# Binding a loop-rich surface of an Hcy-binding domain

A protein surface made largely of loops poses a mixed chemical problem. Its exposed backbone and charged side chains are already well solvated, so a binder must compensate for the water it displaces while fitting the nonpolar groups among them. The target here, an Hcy-binding domain-containing protein from Teleostei, presents such a surface, bordered by helices and strands.

Target sequence: MACTPFILDGGISTELEERGFHIQGDPLWSARILYTNPNAVKDAHYSFLQGGSDVITTATYQASIEGFTKHLGFKPEEAEDLMMSGVRLAKESAADFMASSCFTADRKVPLVAGSVGPFGAFLHDGSEYTGVYASSMSVEELKNWHRPQIRCLVAAGVDLLALETIPSLKEAEALVELLREFPDAKAWLSFSCKDAQSISDGNTFAKAVQVTSNSPQLVAVGVNCSPPALVKPLLESAKSQRAPDMNWVVYPNSGESWDHSTGWRTDSKTIPFTELSVEWKEQGALWIGGCCRISPADIAQLKSRLTQPQKSQS

The starting design is a 65-residue minibinder: MEKLQITKKDLDELMKLKGLTKKDLYEQQEEENEKNSKGKIPISFTTFLQKNYGDEFKKIKEENQ

The predicted pose of the binder on its target:
């Protein structure tokens, strides 16, 4: 019997928008809400737990000391406190969930993952999906950029880090190297991808997996915030490069296109990612969830689909 | 990786085996966090469980196979 997947959460910024917060266009995205309306962040986390998430990811994807200083006028200490509060809110939400009747016998004790976005997320210019900045930055510069964020998340007591939407092999290597400065920390590492074979910077996903897959601190490697249809061929392309004990992490978007002038294109037709998730589980994905526009209701569908008995295939 | 897959059922079995309540476990977590408060990071409930009862959870899962 294979282990049951960890069900991740979905798009916290989408959930906050449903609650009336304006996230699109904000250079801090959902991280501003940590400051303006922390209870809304806690409630969004709780909604994902009620939907079936085993892992909730902190609202820190675009959080940085420099970003909070620049956009909120914070001193470094205040920026650090705000970032760490993202972890506290998630932990409080998990504790409330475990005290509720929704915490049933087969549910996992929830994990809190500290979200770390790429340097391009701070730039707020779409480069998290190209990685162009990496050609002009050294590994050490990328490590120095990420060190304060990771230190805060580890200091606040996350169960693991979500090193997510990483567009370039150089930045992934920098993050894996940086993790060694935090020897008790665990993480997953997920890439943004431009097609069915390549991460955003043009390196093959197979090479990205080869370079990162043997880190003892990574519980999984994989992909996030790509169209769901790319997941299966990406995983297939890197199958032989995955270390024997390494798991896949997969959380695509809902499949709609993004247009900088109009936002998400709601007229797109896509296969629901929840139908495709069975294939990902069969390919060895143990960490499965959603990214942009994935609601708590979508997580409930995902959980239902992944926990149904599969028909035998001999 | 399997130590991260503690279910409510596993937790209930641990509590029965040890004669502990959930409140007792939270108090142990709080005591550990207080001992570590100087320059140390409060640990999550899941990390506390894995650190202090990981071997018991492994045994519980093996018995439920």
């Amino acid at each position: 019997m294979a282990c049951t997947p960890f069900i991740l959460d979905g798009g916290i910024s989408t959930e906050l928008e449903e609650r009336g917060f304006h996230i699109q266009g904000d250079p801090l995205w959902s991280a501003r809400i940590l400051y303006t309306n922390p209870n809304a962040v806690k409630d969004a986390h709780y909604s994902f737990l009620q939907g079936g998430s085993d892992v909730i990811t902190t609202a820190t994807y675009q959080a940085s000391i420099e970003g909070f200083t620049k956009h909120l006028g914070f001193k470094p200490e205040e920026a650090e406190d705000l970032m760490m509060s993202g972890v506290r809110l998630a932990k409080e939400s998990a504790a409330d969930f475990m005290a509720s009747s929704c915490f049933t016998a087969d549910r996992k004790v929830p994990l809190v993952a500290g979200s770390v976005g790429p340097f391009g997320a701070f730039l707020h210019d779409g480069s998290e999906y190209t990685g162009v900045y990496a050609s002009s930055m050294s590994v050490e510069e990328l490590k120095n950029w990420h060190r304060p964020q990771i230190r805060c998340l580890v200091a606040a007591g996350v169960d693991l880090l979500a090193l997510e939407t990483i567009p370039s092999l150089k930045e992934a290597e920098a993050l894996v190297e940086l993790l060694r400065e935090f020897p008790d920390a665990k993480a997953w590492l997920s890439f943004s991808c431009k097609d069915a074979q390549s991460i955003s910077d043009g390196n093959t996903f197979a090479k990205a997996v080869q370079v990162t897959s043997n880190s003892p601190q990574l519980v999984a490697v994989g992909v996030n915030c790509s169209p769901p249809a790319l997941v299966k061929p990406l995983l297939e392309s890197a199958k032989s490069q995955r270390a024997p004990d390494m798991n896949w992490v997969v959380y695509p978007n809902s499949g709609e296109s993004w247009d900088h002038s109009t936002g998400w294109r709601t007229d797109s037709k896509t296969i629901p990612f929840t139908e495709l998730s069975v294939e990902w589980k069969e390919q060895g994905a143990l960490w499965i969830g959603g990214c942009c526009r994935i609601s708590p209701a979508d997580i409930a569908q995902l959980k239902s689909r992944l926990t149904q008995p599969q028909k035998s295939q001999s | 990786m399997e130590k991260l897959q503690i279910t409510k059922k596993d937790l209930d079995e641990l509590m029965k085996l040890k004669g502990l309540t959930k409140k007792d476990l939270y108090e142990q977590q709080e005591e550990e966090n207080e001992k570590n408060s100087k320059g140390k990071i409060p640990i999550s409930f899941t990390t506390f469980l894995q650190k202090n009862y990981g071997d018991e959870f492994k045994k519980i899962k093996e018995e439920n196979q």

All structures and binding outcomes described here are predicted by computation, and none has been measured experimentally. Each trial applies one or more substitutions to the current lead, the best design up to that point, and is judged against it. Substitutions always refer to the binder.

## The target's long loop and the neighbouring aspartate

In trial 1, T7V gives a poorer predicted binder. Binder T7, just before helix 1, lies against D106 and R107 in a long target loop. Valine is similar in size but has no hydroxyl, which may matter in such polar surroundings. The variant cannot be placed reliably on the target, however, so this remains an inference. The starting design is retained.

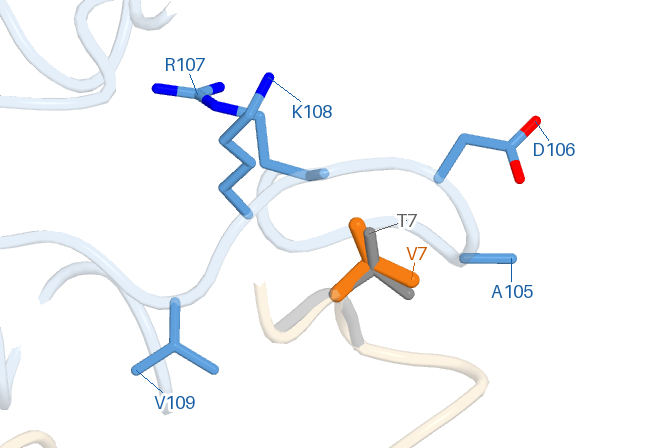
T7V beside target residues A105 to V109, with the old side chain in gray, the new one in orange and the target's residues in blue. Here and below, any dashes link polar atoms that lie close in one sampled model; a bond that most other predictions lack is treated as absent in the text.

Trial 2, T46G+L49M, also underperforms in silico and is discarded. In helix 3, binder T46 hydrogen-bonds to the backbone of target P110 and rests against L111, while binder L49 meets target V109. The variant's binding position is uncertain. Glycine may destabilize the helix, or flexible methionine may fit less well than leucine, but the two effects cannot be separated.

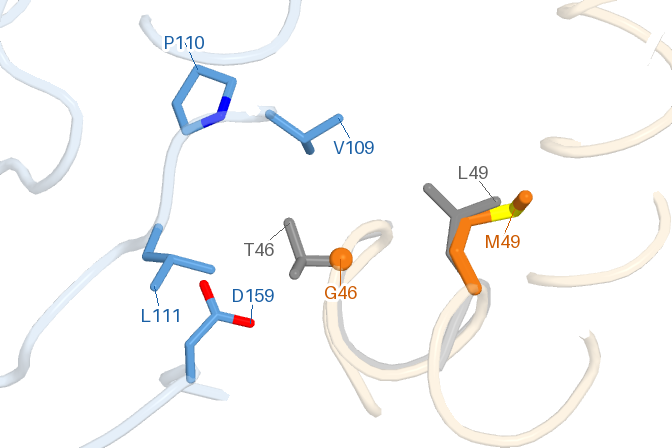
T46G+L49M with target V109, P110, L111 and D159.

With K8M in trial 3, predicted affinity decreases sharply. Binder K8, in helix 1, lies along target F103, T104 and A105 and shares a backbone hydrogen bond with target R107. No dependable arrangement emerges for the variant, which is dropped. Methionine preserves a long side chain but removes the charge, suggesting that nonpolar bulk alone is insufficient here.

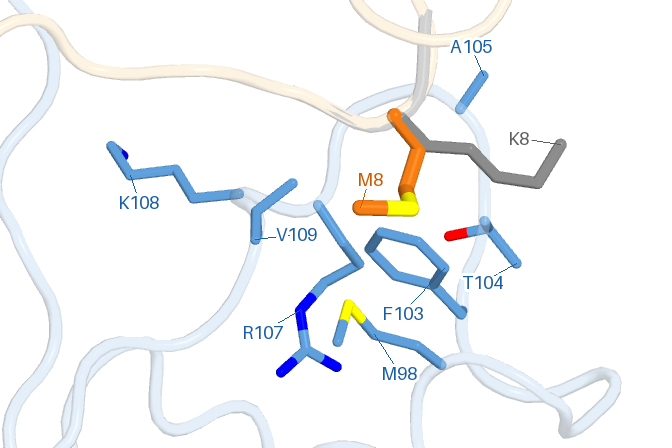
K8M, overlaid on the earlier design's pose, with target M98, F103 to A105 and R107 to V109.

Trial 4 introduces T46A, which is predicted to bind better and becomes the current lead. Threonine's hydrogen bond to target P110 disappears, and alanine only grazes target V109, P110, L111 and D159. The gain therefore has no obvious source in new contacts. Alanine favors helices more than either threonine or glycine does, so a steadier helix 3 may outweigh the lost bond.

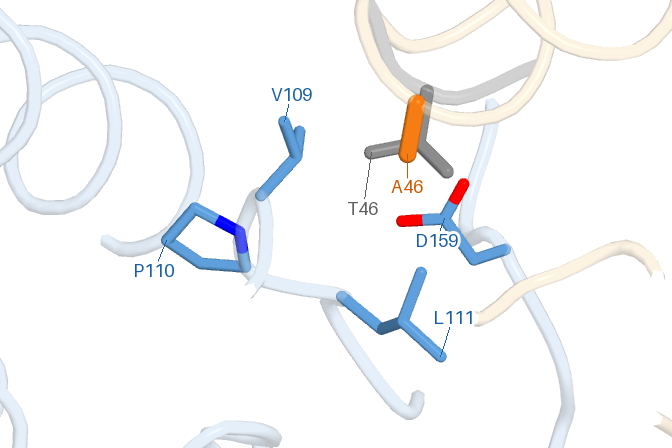
T46A with target V109, P110, L111 and D159.

T47S, in trial 5, is expected to be a weaker binder and is not kept. At this helix 3 position, both threonine and serine hydrogen-bond to target D159. Serine lacks threonine's methyl group, but the contacts do not explain the decline.

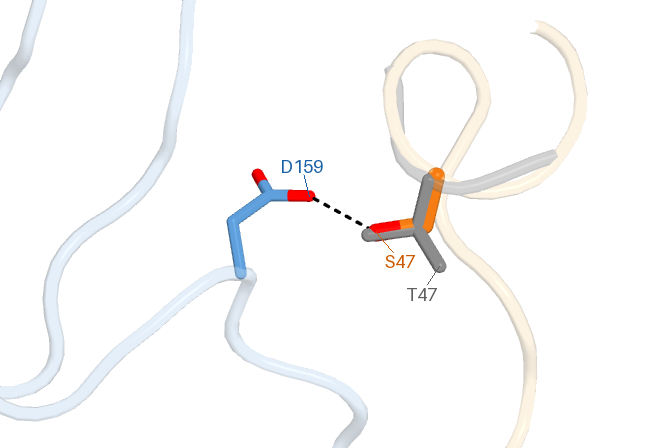
T47S beside target D159.

## The target's helices and their adjoining loops

Trial 6, D10E+K22L, leaves predicted affinity about the same, and the current lead stands. Binder position 10, in helix 1, makes no persistent contact with either acidic side chain. In helix 2, leucine gives up the hydrogen bond from binder K22 to the backbone of target M98. Binder T7 also loses contact with target D106 and R107. These interactions appear dispensable in this setting.

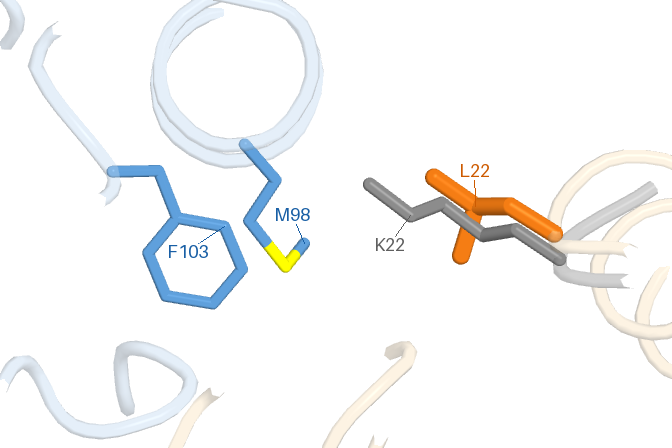
K22L with target M98 and F103.

In trial 7, P42Q produces a far better predicted binder, which becomes the current lead. Binder P42, in the loop before helix 3, only skims target K91, A155, A156 and G157. Glutamine forms a backbone-to-backbone hydrogen bond with target A155 and settles against A156, although binder T7 loses its contact with target R107. Proline has no amide hydrogen and restricts backbone geometry. Replacing it plausibly lets the loop donate a bond to a carbonyl at the end of the target helix, so the benefit may owe more to removing proline than to adding glutamine.

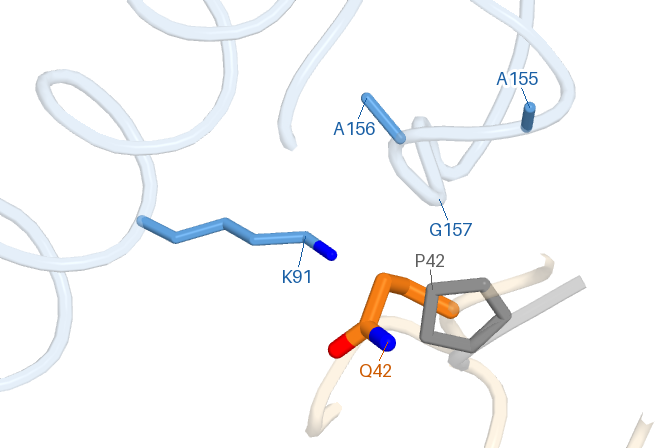
P42Q with target K91, A155, A156 and G157.

S44A, in trial 8, is predicted to bind about equally well and is not adopted. In the same binder loop, S44 hydrogen-bonds to target D159 and pairs its backbone with that of target G157. Alanine keeps the backbone bond and simply rests against D159, while binder F45 gains contact with target V109. The hydroxyl seems either unimportant or compensated by the added packing.

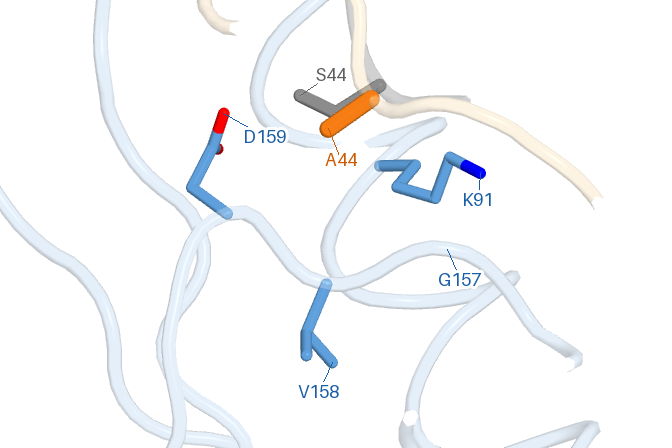
S44A with target K91, G157, V158 and D159.

Trial 9, K8Q+Q65E, underperforms by a wide margin in silico and is rejected. Binder Q8 retains lysine's contacts with target F103, T104, A105 and R107, and the binder's last residue has no lasting contact before or after. Elsewhere, binder K3 loses target W287, binder T7 regains target R107, and the backbone of binder Q42 bonds to target K91. These shifts do not readily explain so large a decline. Loss of positive charge at position 8 would agree with K8M, although Q65E also makes the binder more negative and may contribute.

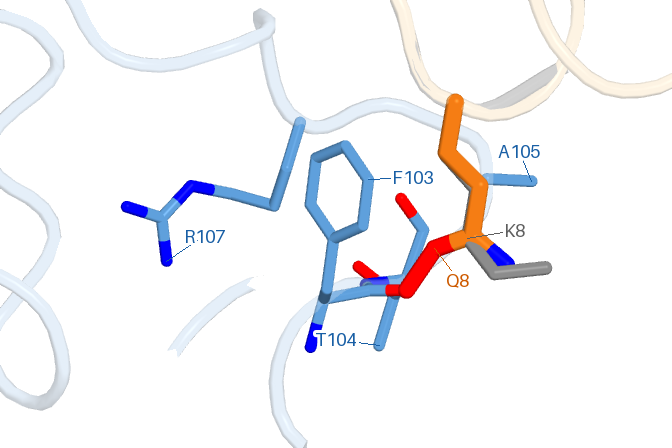
K8Q with target F103, T104, A105 and R107.

## The nonpolar patch facing the binder's N-terminus

Trial 10 combines K3I+L4M, and predicted affinity increases, making this the current lead. Binder K3 touches target F6 and W287 and hydrogen-bonds to the backbone of target D159. Isoleucine forfeits that bond but reaches across target F6, L111, L160, K186, V219 and W287. Binder L4, which meets part of this patch in the starting design, has already disengaged before this trial, and M4 only brushes F6. Target K186 also gains contact with binder M1 and a hydrogen bond to the backbone of binder E2. Burial of nonpolar surface by isoleucine is a likely explanation, though neither substitution is tested alone.

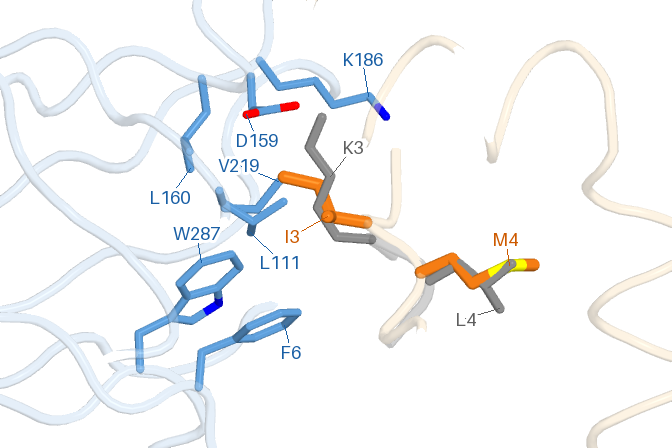
K3I+L4M with target F6, L111, D159, L160, K186, V219 and W287.

## Contacts along the binder's helices and loops

K22R, in trial 11, makes no appreciable difference to predicted binding and is set aside. Arginine preserves lysine's hydrogen bond to the backbone of target M98 and adds contact with target F103, while binder Q5 loses a hydrogen bond to target T4. The larger cationic group thus brings no evident net benefit.

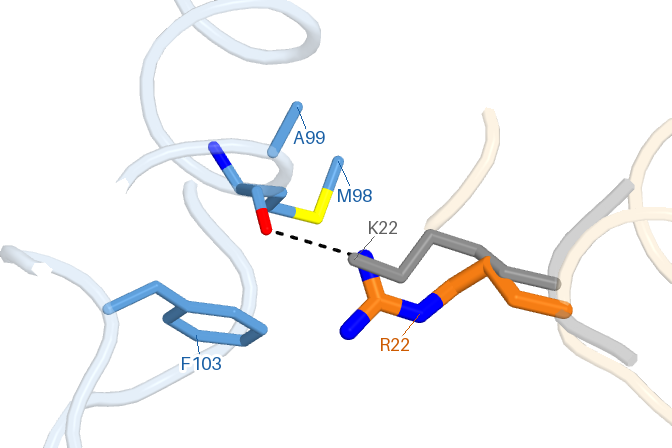
K22R with target M98, A99 and F103.

Trial 12, K8R+K22Q, performs on a par with the current lead in silico and does not replace it. Binder R8 keeps lysine's contacts and adds a hydrogen bond to the backbone of target F103. Binder Q22 makes only glancing contact with target M98, and binder Q5 again loses a bond to target T4. Tolerance of arginine supports the inference that position 8 favors a positive charge, although no salt bridge is seen there.

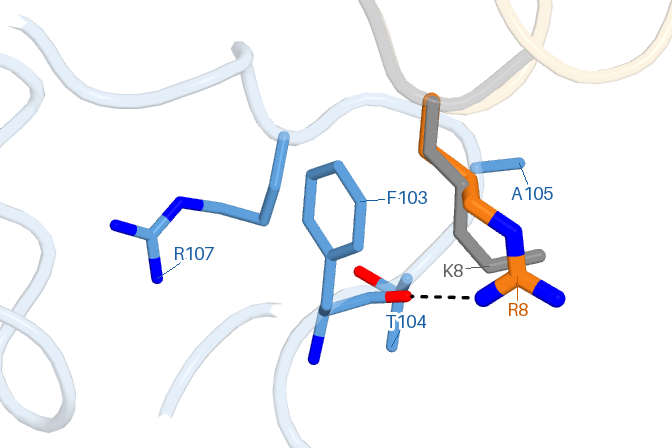
K8R with target F103, T104, A105 and R107.

With I43M in trial 13, predicted affinity is essentially unchanged, and isoleucine stays. Both side chains at this loop position lie at the fringe of target K91 and G157. The neighbouring binder Q42 trades its contact with target A156 for a hydrogen bond from its backbone to target K91. Position 43 probably buries too little against the target for its shape to matter much.

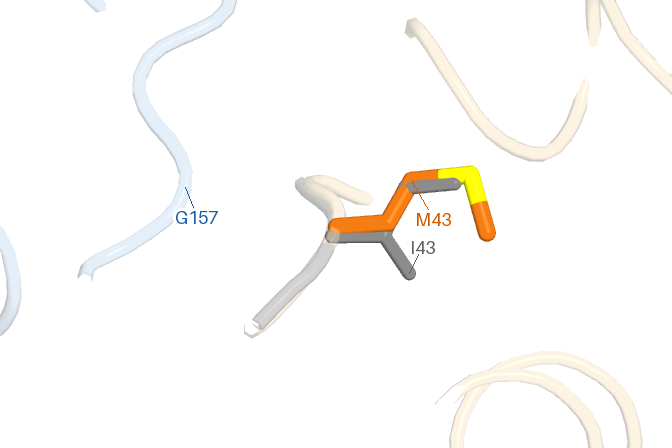
I43M beside target G157.

Trial 14, K22Q+Q28E, yields a comparable predicted binder and is not retained. Glutamine again reduces the hydrogen bond with target M98 to a faint contact, and binder position 28, also in helix 2, does not consistently engage the target in either form. Designs with leucine, arginine or glutamine at position 22 all fare much like those with lysine, suggesting that this bond contributes little.

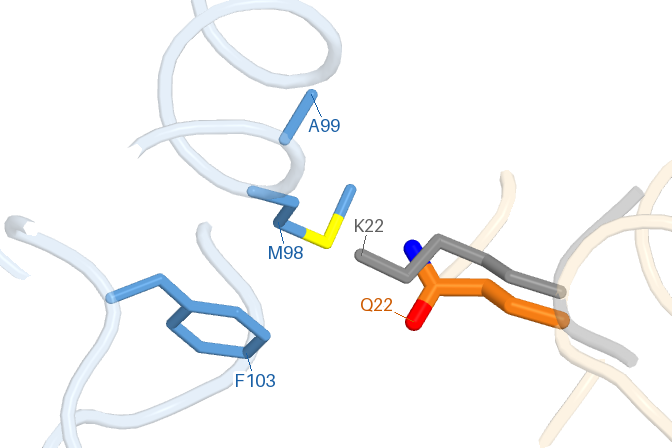
K22Q with target M98, A99 and F103.

In trial 15, I3L is expected to bind about as strongly as the current lead, which remains in place. Leucine still covers target L111, L160, K186 and W287 but loses F6 and V219, and the backbone of binder E2 no longer bonds to target K186. The patch appears to accept either branched hydrocarbon, so nonpolar character may matter more than exact shape.

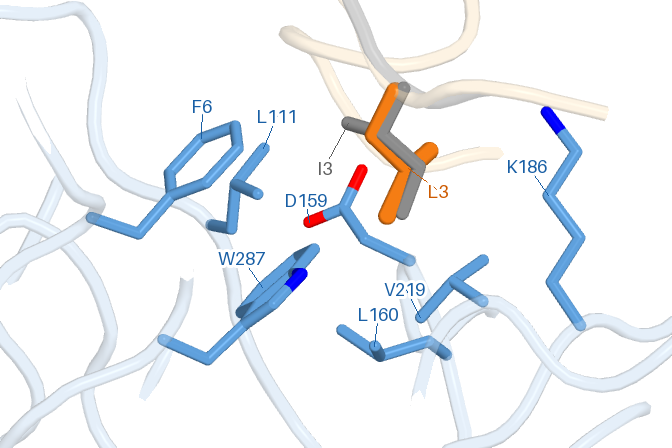
I3L with target F6, L111, D159, L160, K186, V219 and W287.

T47N, in trial 16, has little effect on predicted affinity and is passed over. Binder T47 hydrogen-bonds to target D159 through both backbone and side chain, whereas asparagine sits only loosely near target V158, D159 and K186. Binder S44 gains packing against target D159, and binder L49 loses target V109. Since serine keeps a bond to D159 yet fares worse, hydrogen bonding alone cannot account for the preferences at position 47.

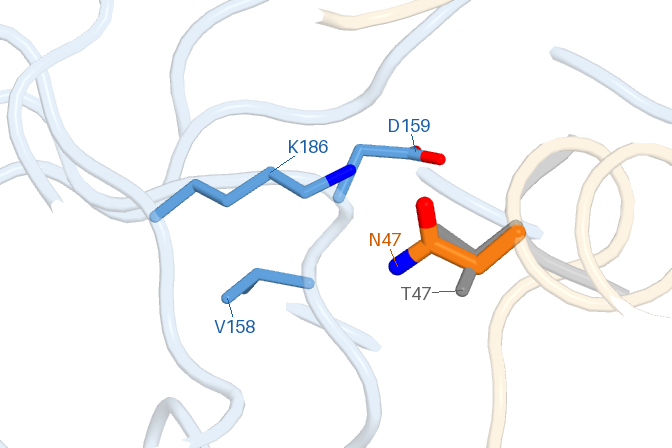
T47N with target V158, D159 and K186.

Trial 17, I43T, roughly matches the current lead in silico and is not adopted. Where isoleucine makes marginal contact with target K91 and G157, threonine bonds to K91 through its backbone, and binder S44 gains a backbone bond with target G157. These added bonds may merely repay the cost of displacing water.

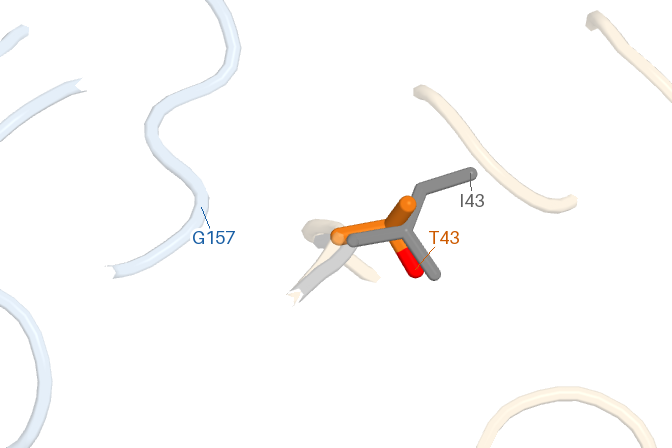
I43T beside target G157.

## The assembled interface

The best design overall comes from trial 10. It carries K3I+L4M+P42Q+T46A, has a confidently modelled interface and is predicted to bind far better than the starting design.

Final sequence: MEIMQITKKDLDELMKLKGLTKKDLYEQQEEENEKNSKGKIQISFATFLQKNYGDEFKKIKEENQ

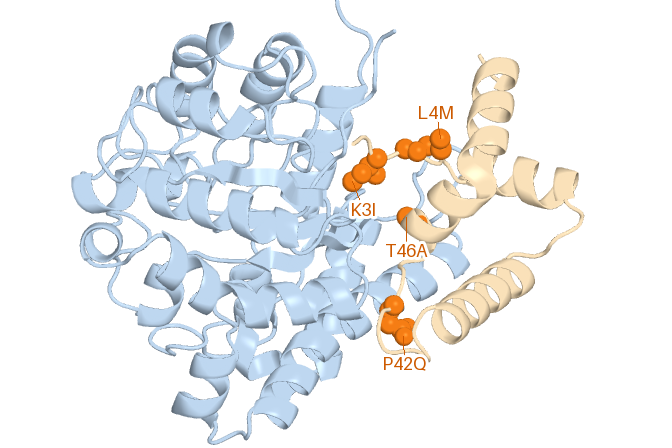
The whole final complex, with the target in pale blue, the binder in pale orange and side chains that differ from the start as orange spheres.

The predictions favor a binder that combines nonpolar packing with backbone hydrogen bonds. At binder position 3, isoleucine or leucine suits the patch around target L111, L160 and W287. Binder I6, K8 and K9 pair their backbones with target V109, R107 and A105, respectively. Along this stretch, threonine is preferred to valine at position 7, and a long, positively charged side chain is favored at position 8. Binder position 42 appears to need a backbone free to bond with target A155, as glutamine allows. In helix 3, the predictions favor alanine at position 46 and threonine or asparagine at 47, with binder F45 and L49 supplying nonpolar contact to target M98 and V109.

Binder positions 22, 43 and 44 tolerate the alternatives tried. The predictions argue most strongly against proline at 42 and an uncharged residue at 8, and also against valine at 7, serine at 47, and glycine at 46 combined with methionine at 49.